Designing a minibinder against ribosomal protein L30

The target, bacterial 50S ribosomal protein L30: MAVKETTSNKTQEKTRTKAEAQKARSPEKQLKVKLVRSLIGRPKQQREVVKGLGLRKINSEATRKDCPEIWGMINKVRHLVEVEELEKK

The starting design, a 75-residue minibinder: HRREGRRFLRFVRRNFSDDTFEDMRDMIYDFLDGANYTERNIDQIFRDLLRIARPRNRPRIRRFQRFMKRILRAR

Backbone model:
């Protein structure tokens, strides 16, 4: 048990990227946001919000952090997107 | 079908905002290149375009909408 963890040195020597990749794969609450309505005829403000979510075309999907800032953006364009909460399993 | 797409996009450029033109251009070229759009997607896009269009322009828009759906169904 504790014996294996001592080899963190090996991890360092090989993979600073691995530490970051492992961190990136850490289970965080995430949202899958999909643009389901076109941006045609929408106010510039709404277009900017959708672009800020990482969406550019109908059916585009983006994975975003489940946080208040992202929810604030989503709520401004709720009619244009579908949101799926991605749980850690 | 690209010639018909370019002609429609020229019409869009003349009658709509630059943002609308860019959106329609990206969608039409992606579609003509084989992108997987559903009929619902096409109908929603064109419904939004028709909503902001002057009534005089709607017949041309509807004709191009039918053209795109015909291409989709032939795939």
């Amino acid at each position: 048990m504790a014996v294996k963890e001592t080899t963190s040195n090996k991890t360092q020597e090989k993979t600073r990227t691995k530490a970051e990749a492992q961190k990136a794969r850490s289970p965080e609450k995430q949202l899958k946001v999909k643009l389901v309505r076109s941006l045609i005829g929408r106010p510039k403000q709404q277009r900017e919000v959708v672009k800020g979510l990482g969406l550019r075309k109908i059916n585009s999907e983006a994975t975003r952090k489940d946080c208040p800032e992202i929810w604030g953006m989503i709520n401004k364009v709720r009619h244009l997107v579908e949101v799926e909460e991605l749980e850690k399993k | 079908h690209r010639r018909e797409g370019r002609r429609f996009l020229r019409f869009v450029r003349r009658n709509f905002s630059d943002d609308t033109f860019e959106d329609m251009r990206d969608m039409i070229y992606d579609f003509l290149d084989g992108a997987n759009y559903t009929e619902r997607n096409i109908d929603q896009i064109f419904r939004d375009l028709l909503r902001i269009a002057r009534p005089r322009n709607r017949p041309r828009i509807r004709r191009f909408q039918r053209f795109m759906k015909r291409i989709l169904r032939a795939r």

The site consists mainly of two target loops, V36 to G41 and R56 to I58, with target R47 on a helix and target N59 on a strand. Binder helices 2 and 3 face it. Below, residues belong to the binder unless marked as the target's. However plausible, all structures and binding effects here are computed, not measured. Each round alters the working design, the best so far.

Round 1 tries D19Y, Q44I and D48Q. D19, on helix 2, forms a salt bridge with target R47. On helix 3, Q44 grazes the site, while D48 pairs with target R37, hydrogen-bonds to target S38 and lies against target I40. Predicted binding is far weaker. No reliable pose emerges, perhaps because two salt bridges are removed.

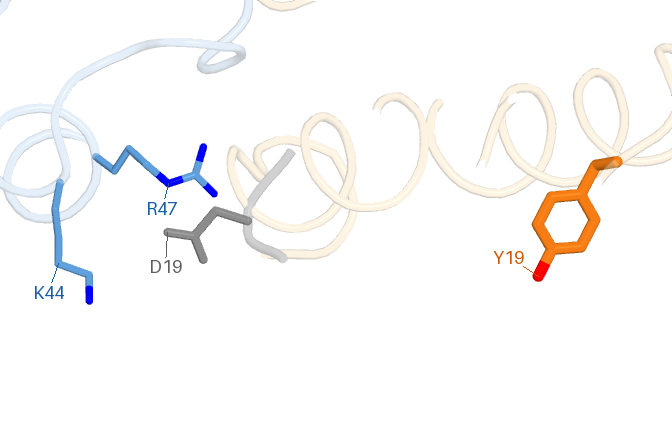
D19Y overlaid on the earlier pose near target K44 and R47, with the old side chain gray, the new one orange and target residues blue. Only one of the repeated predictions is pictured each time, with dashes for its possible hydrogen bonds; the description keeps to bonds found in a majority of the models.

Round 2 makes D26N, D30N and D48G. D26 has no steady partner, whereas D30 and D48 pair with target K57 and R37, respectively. The set is computed to be highly unfavorable. The binder cannot be placed confidently; shedding three negative charges probably suits this basic surface poorly.

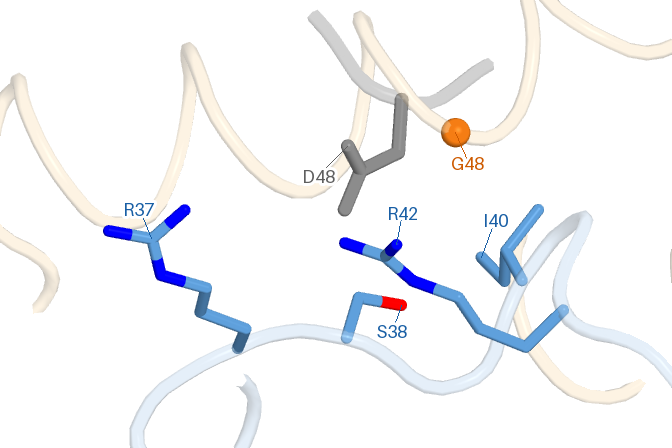
D48G beside target R37, S38, I40 and R42.

Round 3 combines M24N, D26S and I45Q. M24 rests on target I40 and I45 on target I58, while D26 is free. The changes are predicted to be strongly deleterious, and the pose is uncertain. Making two hydrophobic contacts polar at once may be responsible.

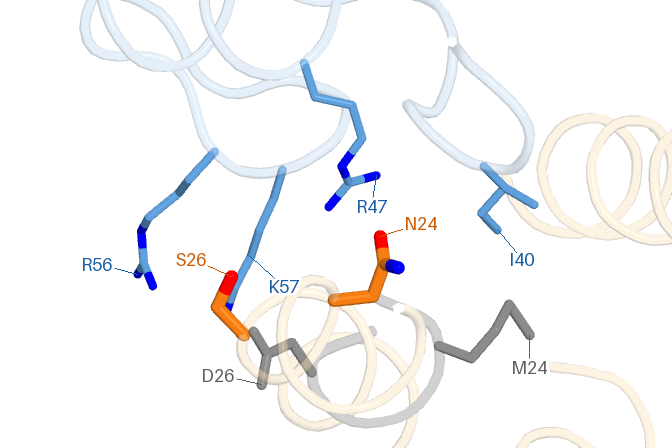
M24N and D26S overlaid on the earlier pose, with target I40, R47, R56 and K57.

Round 4 tests D19W, D23E and D48Y. D19 and D23 both pair with target R47, and D48 with target R37. Predicted binding is much weaker, with no dependable pose. Aromatic rings cannot replace salt bridges and may crowd the site.

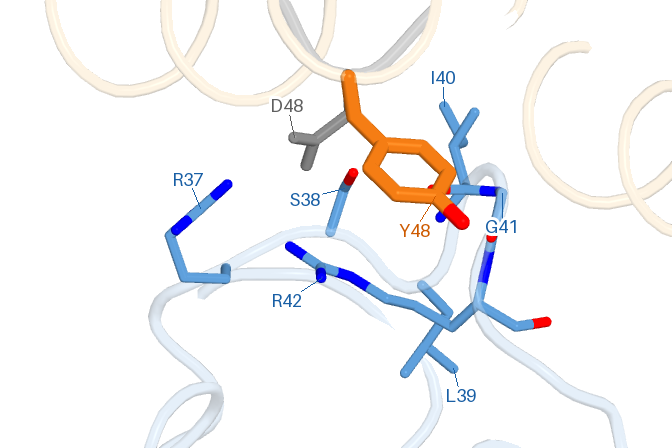
D48Y overlaid on the earlier pose, along target R37 to R42.

Round 5 brings A35G, N41I and M68L. Only N41, on helix 3, has a steady contact, a hydrogen bond to target N59. The set is predicted to be beneficial and enters the working design. I41 lies against target I58, while G35 and L68 make no lasting contact. Added hydrophobic packing is a plausible cause, though it is not tested alone.

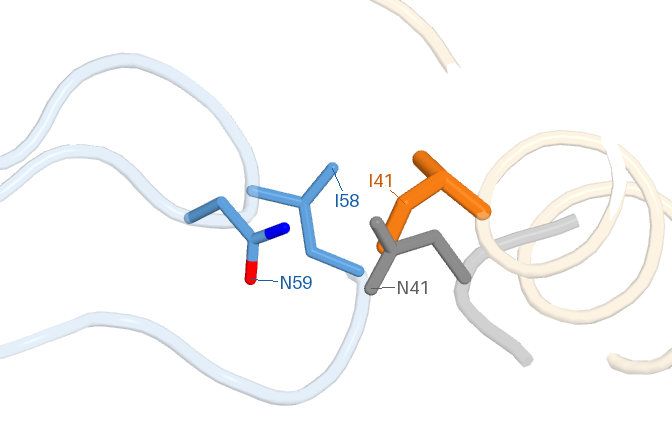
N41I beside target I58 and N59.

Round 6 tries D26Y, Y37F and Q44D. D26 is free, loop residue Y37 grazes target K57, and Q44 now hydrogen-bonds to the target V36 backbone and leans on target R37 and I58. The result is computed to be unfavorable. Y26 reaches target R56, but F37 has no steady contact and D44 only brushes target S38. Losing the glutamine's contacts may outweigh the gain.

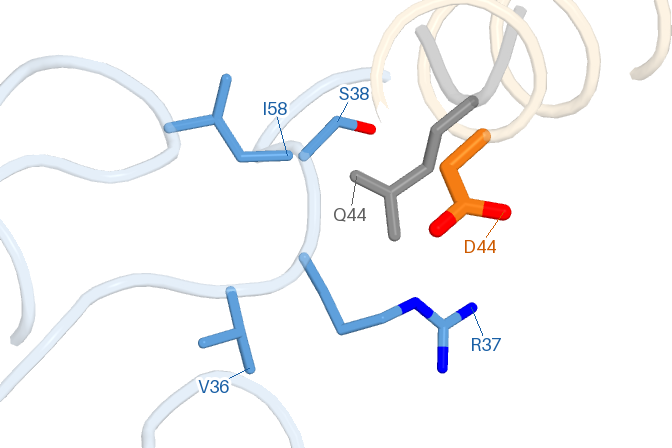
Q44D with target V36, R37, S38 and I58.

Round 7 swaps isomers: I41L, I45L and L49I. Both isoleucines touch target I58, and L49 touches target I40. Predicted binding is far weaker. Each new residue keeps the same partner, though Q44 loses its packing against target R37. Side-chain shape may matter, but the contacts do not explain so large an effect.

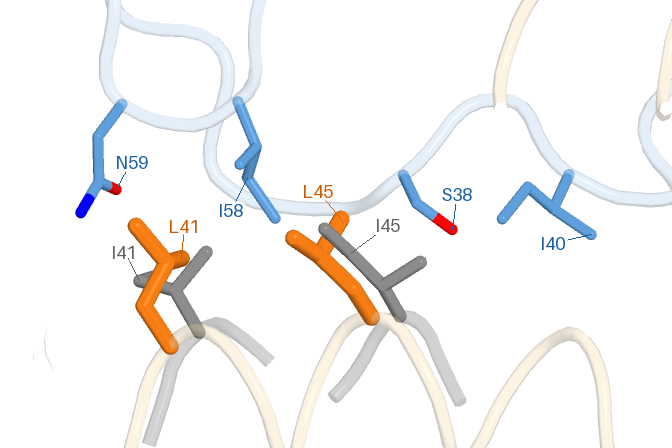
I45L and I41L with target S38, I40, I58 and N59.

Round 8 makes N36P, I41Q and R60E. Of the old residues, only I41 engages the site, at target I58. The set is predicted to be neutral, so the working design stays. Q41 hydrogen-bonds to target N59, which P36 grazes, and E60 finds no partner. A polar contact seems roughly to replace a hydrophobic one.

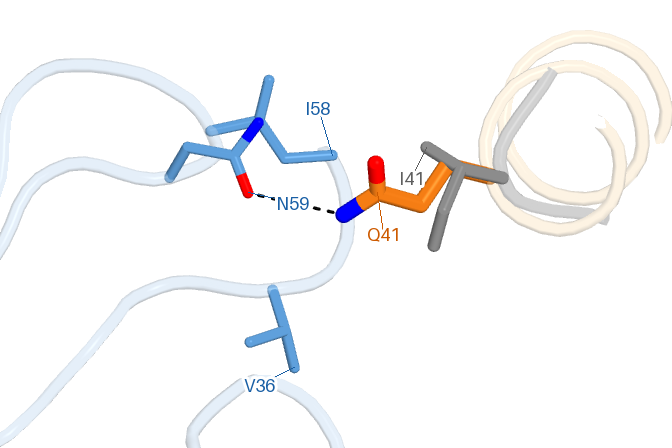
I41Q near target V36, I58 and N59, with the old binder overlaid on the new pose.

Round 9 combines D23V, Q44Y and I45R. D23 lightly touches target L39, I40 and R47; Q44 contacts target V36, R37 and I58; and I45 meets target I58. The changes are computed to be very unfavorable, leaving no trustworthy pose. A long, positive arginine may fit badly in this already basic site.

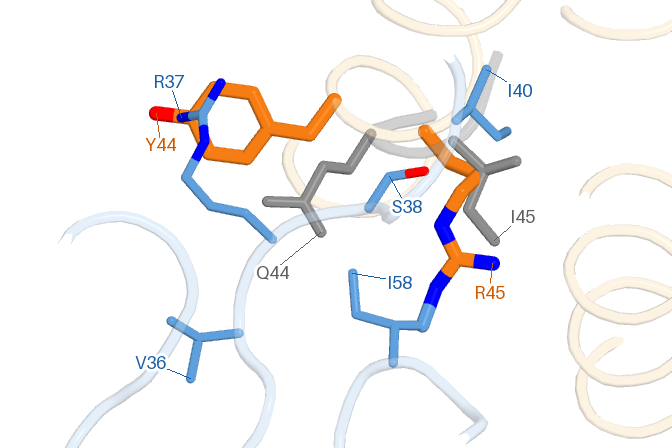
I45R and Q44Y with target V36, R37, S38, I40 and I58.

Round 10 tests D23E, I45T and D48E. D23 makes only light contacts, I45 rests on target I58, and D48 meets target S38 and I40. The set is predicted to be severely deleterious. E23 touches target L39 and I40 and pairs with target K51, T45 meets target S38, and E48 keeps target I40 and pairs with target R42. The longer acids may favor a poorer arrangement despite their new salt bridges.

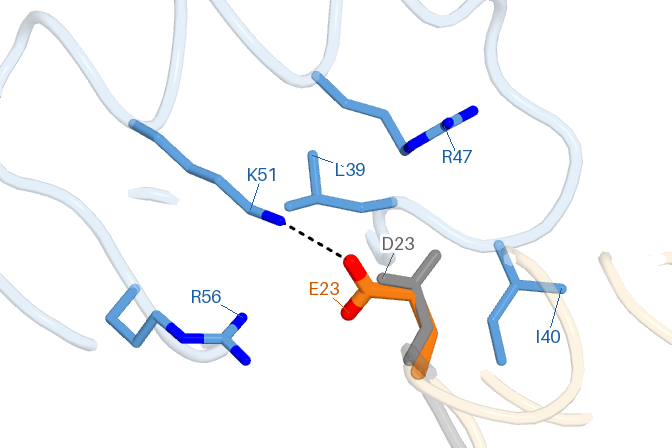
D23E with target L39, I40, R47 and K51.

Round 11 brings D30N, I41T and I52T. The old residues contact target K57, I58 and G41, respectively. Predicted binding is much weaker, and the binder's placement is unresolved. Removing a salt bridge while shrinking two packing side chains could account for it.

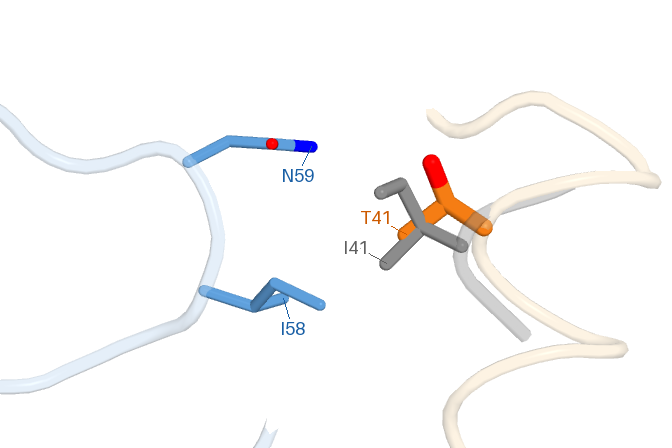
I41T beside target I58 and N59.

Round 12 tries I41M, I45W and R51V. Both isoleucines lie against target I58, and R51 sits near the like-charged target R42. The combination is computed to be highly unfavorable, with no reliable pose. Tryptophan may be too bulky here, masking any relief of charge repulsion.

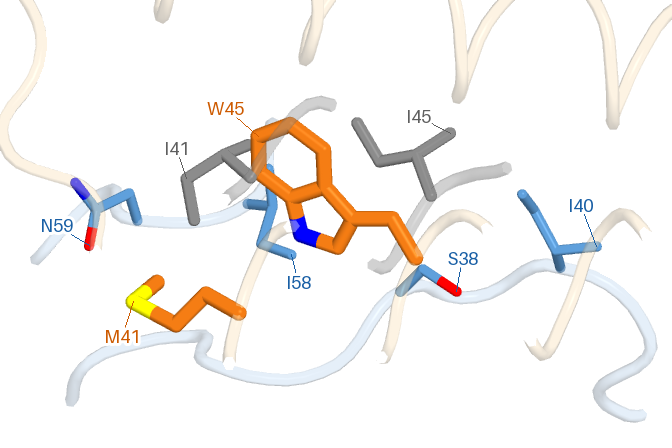
I45W and I41M with target S38, I40, I58 and N59.

Round 13 makes D19T, I41L and I52K. D19 pairs with target R47, I41 touches target I58, and I52 covers target G41. These changes are predicted to be strongly deleterious. The pose is uncertain, but losing an acid and adding a lysine probably works against the site's positive charge.

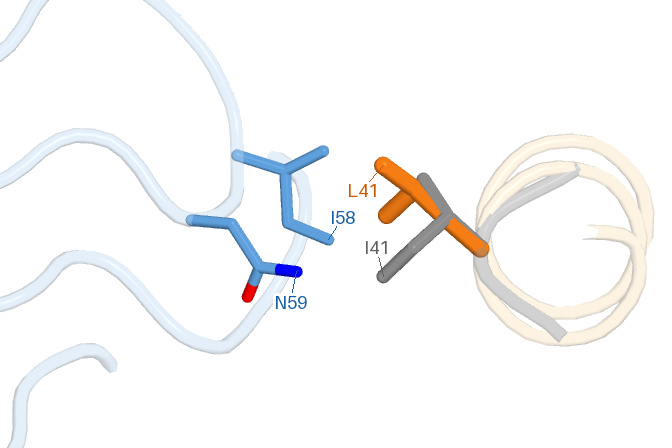
I41L overlaid on the earlier pose, beside target I58 and N59.

Round 14 combines Y37F, I41Q and I45T. Y37 grazes target K57, and both isoleucines rest on target I58. Predicted binding is far stronger, and this becomes the working design. F37 now lies against target I58, Q41 hydrogen-bonds to target N59 and the target V36 backbone, and T45 touches the site only lightly. Elsewhere, T20 gains contact with target I40, D26 with target K57, and the N36 backbone with target N59. Q44 no longer leans on target R37, D48 loses its bond to target S38, and R51 is no longer near target R42.

Each of these changes has appeared before in a set that brought no gain, so context matters. Plausibly, phenylalanine takes over the hydrophobic role while the small threonine lets glutamine reach both partners.

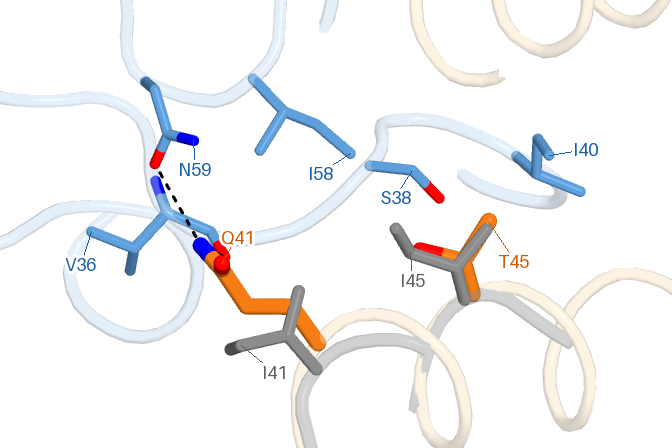
I41Q and I45T near target V36, S38, I40, I58 and N59, with the old binder overlaid on the new pose.

Round 15 tests D23S, M24A and D48E. All three old residues touch target I40; D23 also pairs with target R47, and D48 with target R37. The set is computed to be unfavorable. S23 touches target I40 and R47 and hydrogen-bonds to the target G41 backbone, A24 hardly reaches target I40, and E48 lies against target S38 and I40. The binder shifts, moving D19 from target R47 to target G41, R42 and P43. The lost salt bridges and thinner packing are likely causes.

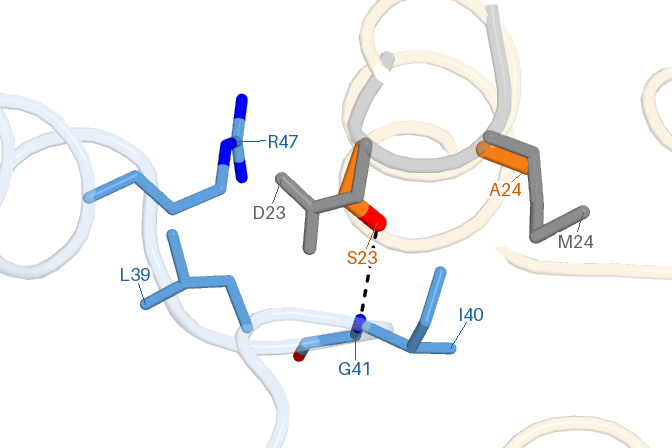
D23S and M24A near target L39, I40, G41 and R47, with the old binder overlaid on the new pose.

Round 16 brings F37M, Q41M and I52M. F37 touches target I58, Q41 bonds to target V36 and N59, and I52 meets target I40. Predicted binding is far weaker. The methionines keep these partners, but M41 offers only packing, so the missing hydrogen bonds are a reasonable suspect.

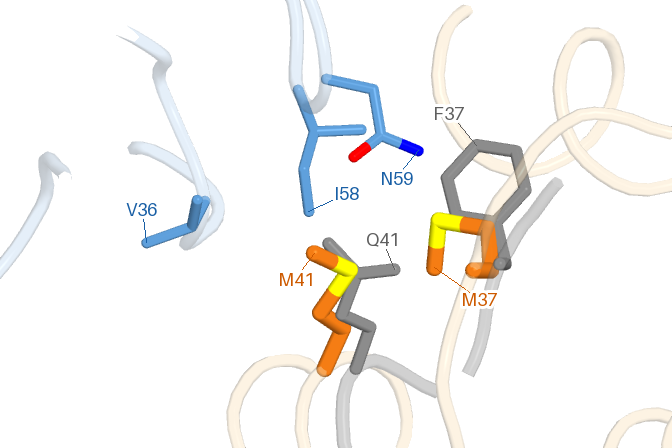
Q41M and F37M with target V36, I58 and N59.

The best design overall comes from round 14. It carries A35G, Y37F, N41Q, I45T and M68L, has a confidently modelled interface, and is predicted to bind far more strongly than the start.

Its sequence: HRREGRRFLRFVRRNFSDDTFEDMRDMIYDFLDGGNFTERQIDQTFRDLLRIARPRNRPRIRRFQRFLKRILRAR

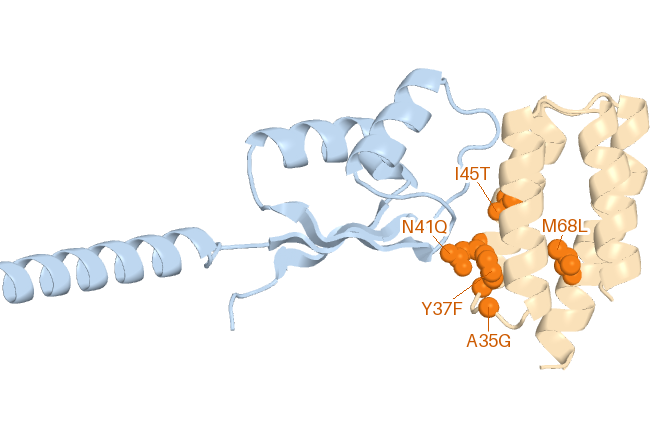
The final complex, with the target pale blue, the binder pale orange and side chains that differ from the start as orange spheres.

The predictions favor short acids facing this target's basic residues: D19 and D23 at target R47, D30 at target K57, and D48 at target R37. They also favor cover for two hydrophobic spots, with T20, M24 and I52 around target I40 and F37 on target I58. At position 41 they prefer a glutamine bonding to target V36 and N59, when accompanied by F37 and the small T45.

They disfavor sets that remove or lengthen those acids, shrink M24, make position 52 polar, put leucine or methionine at 41, or put a bulky or positive residue at 45. Because every change is tried alongside others, these preferences describe combinations more securely than single residues.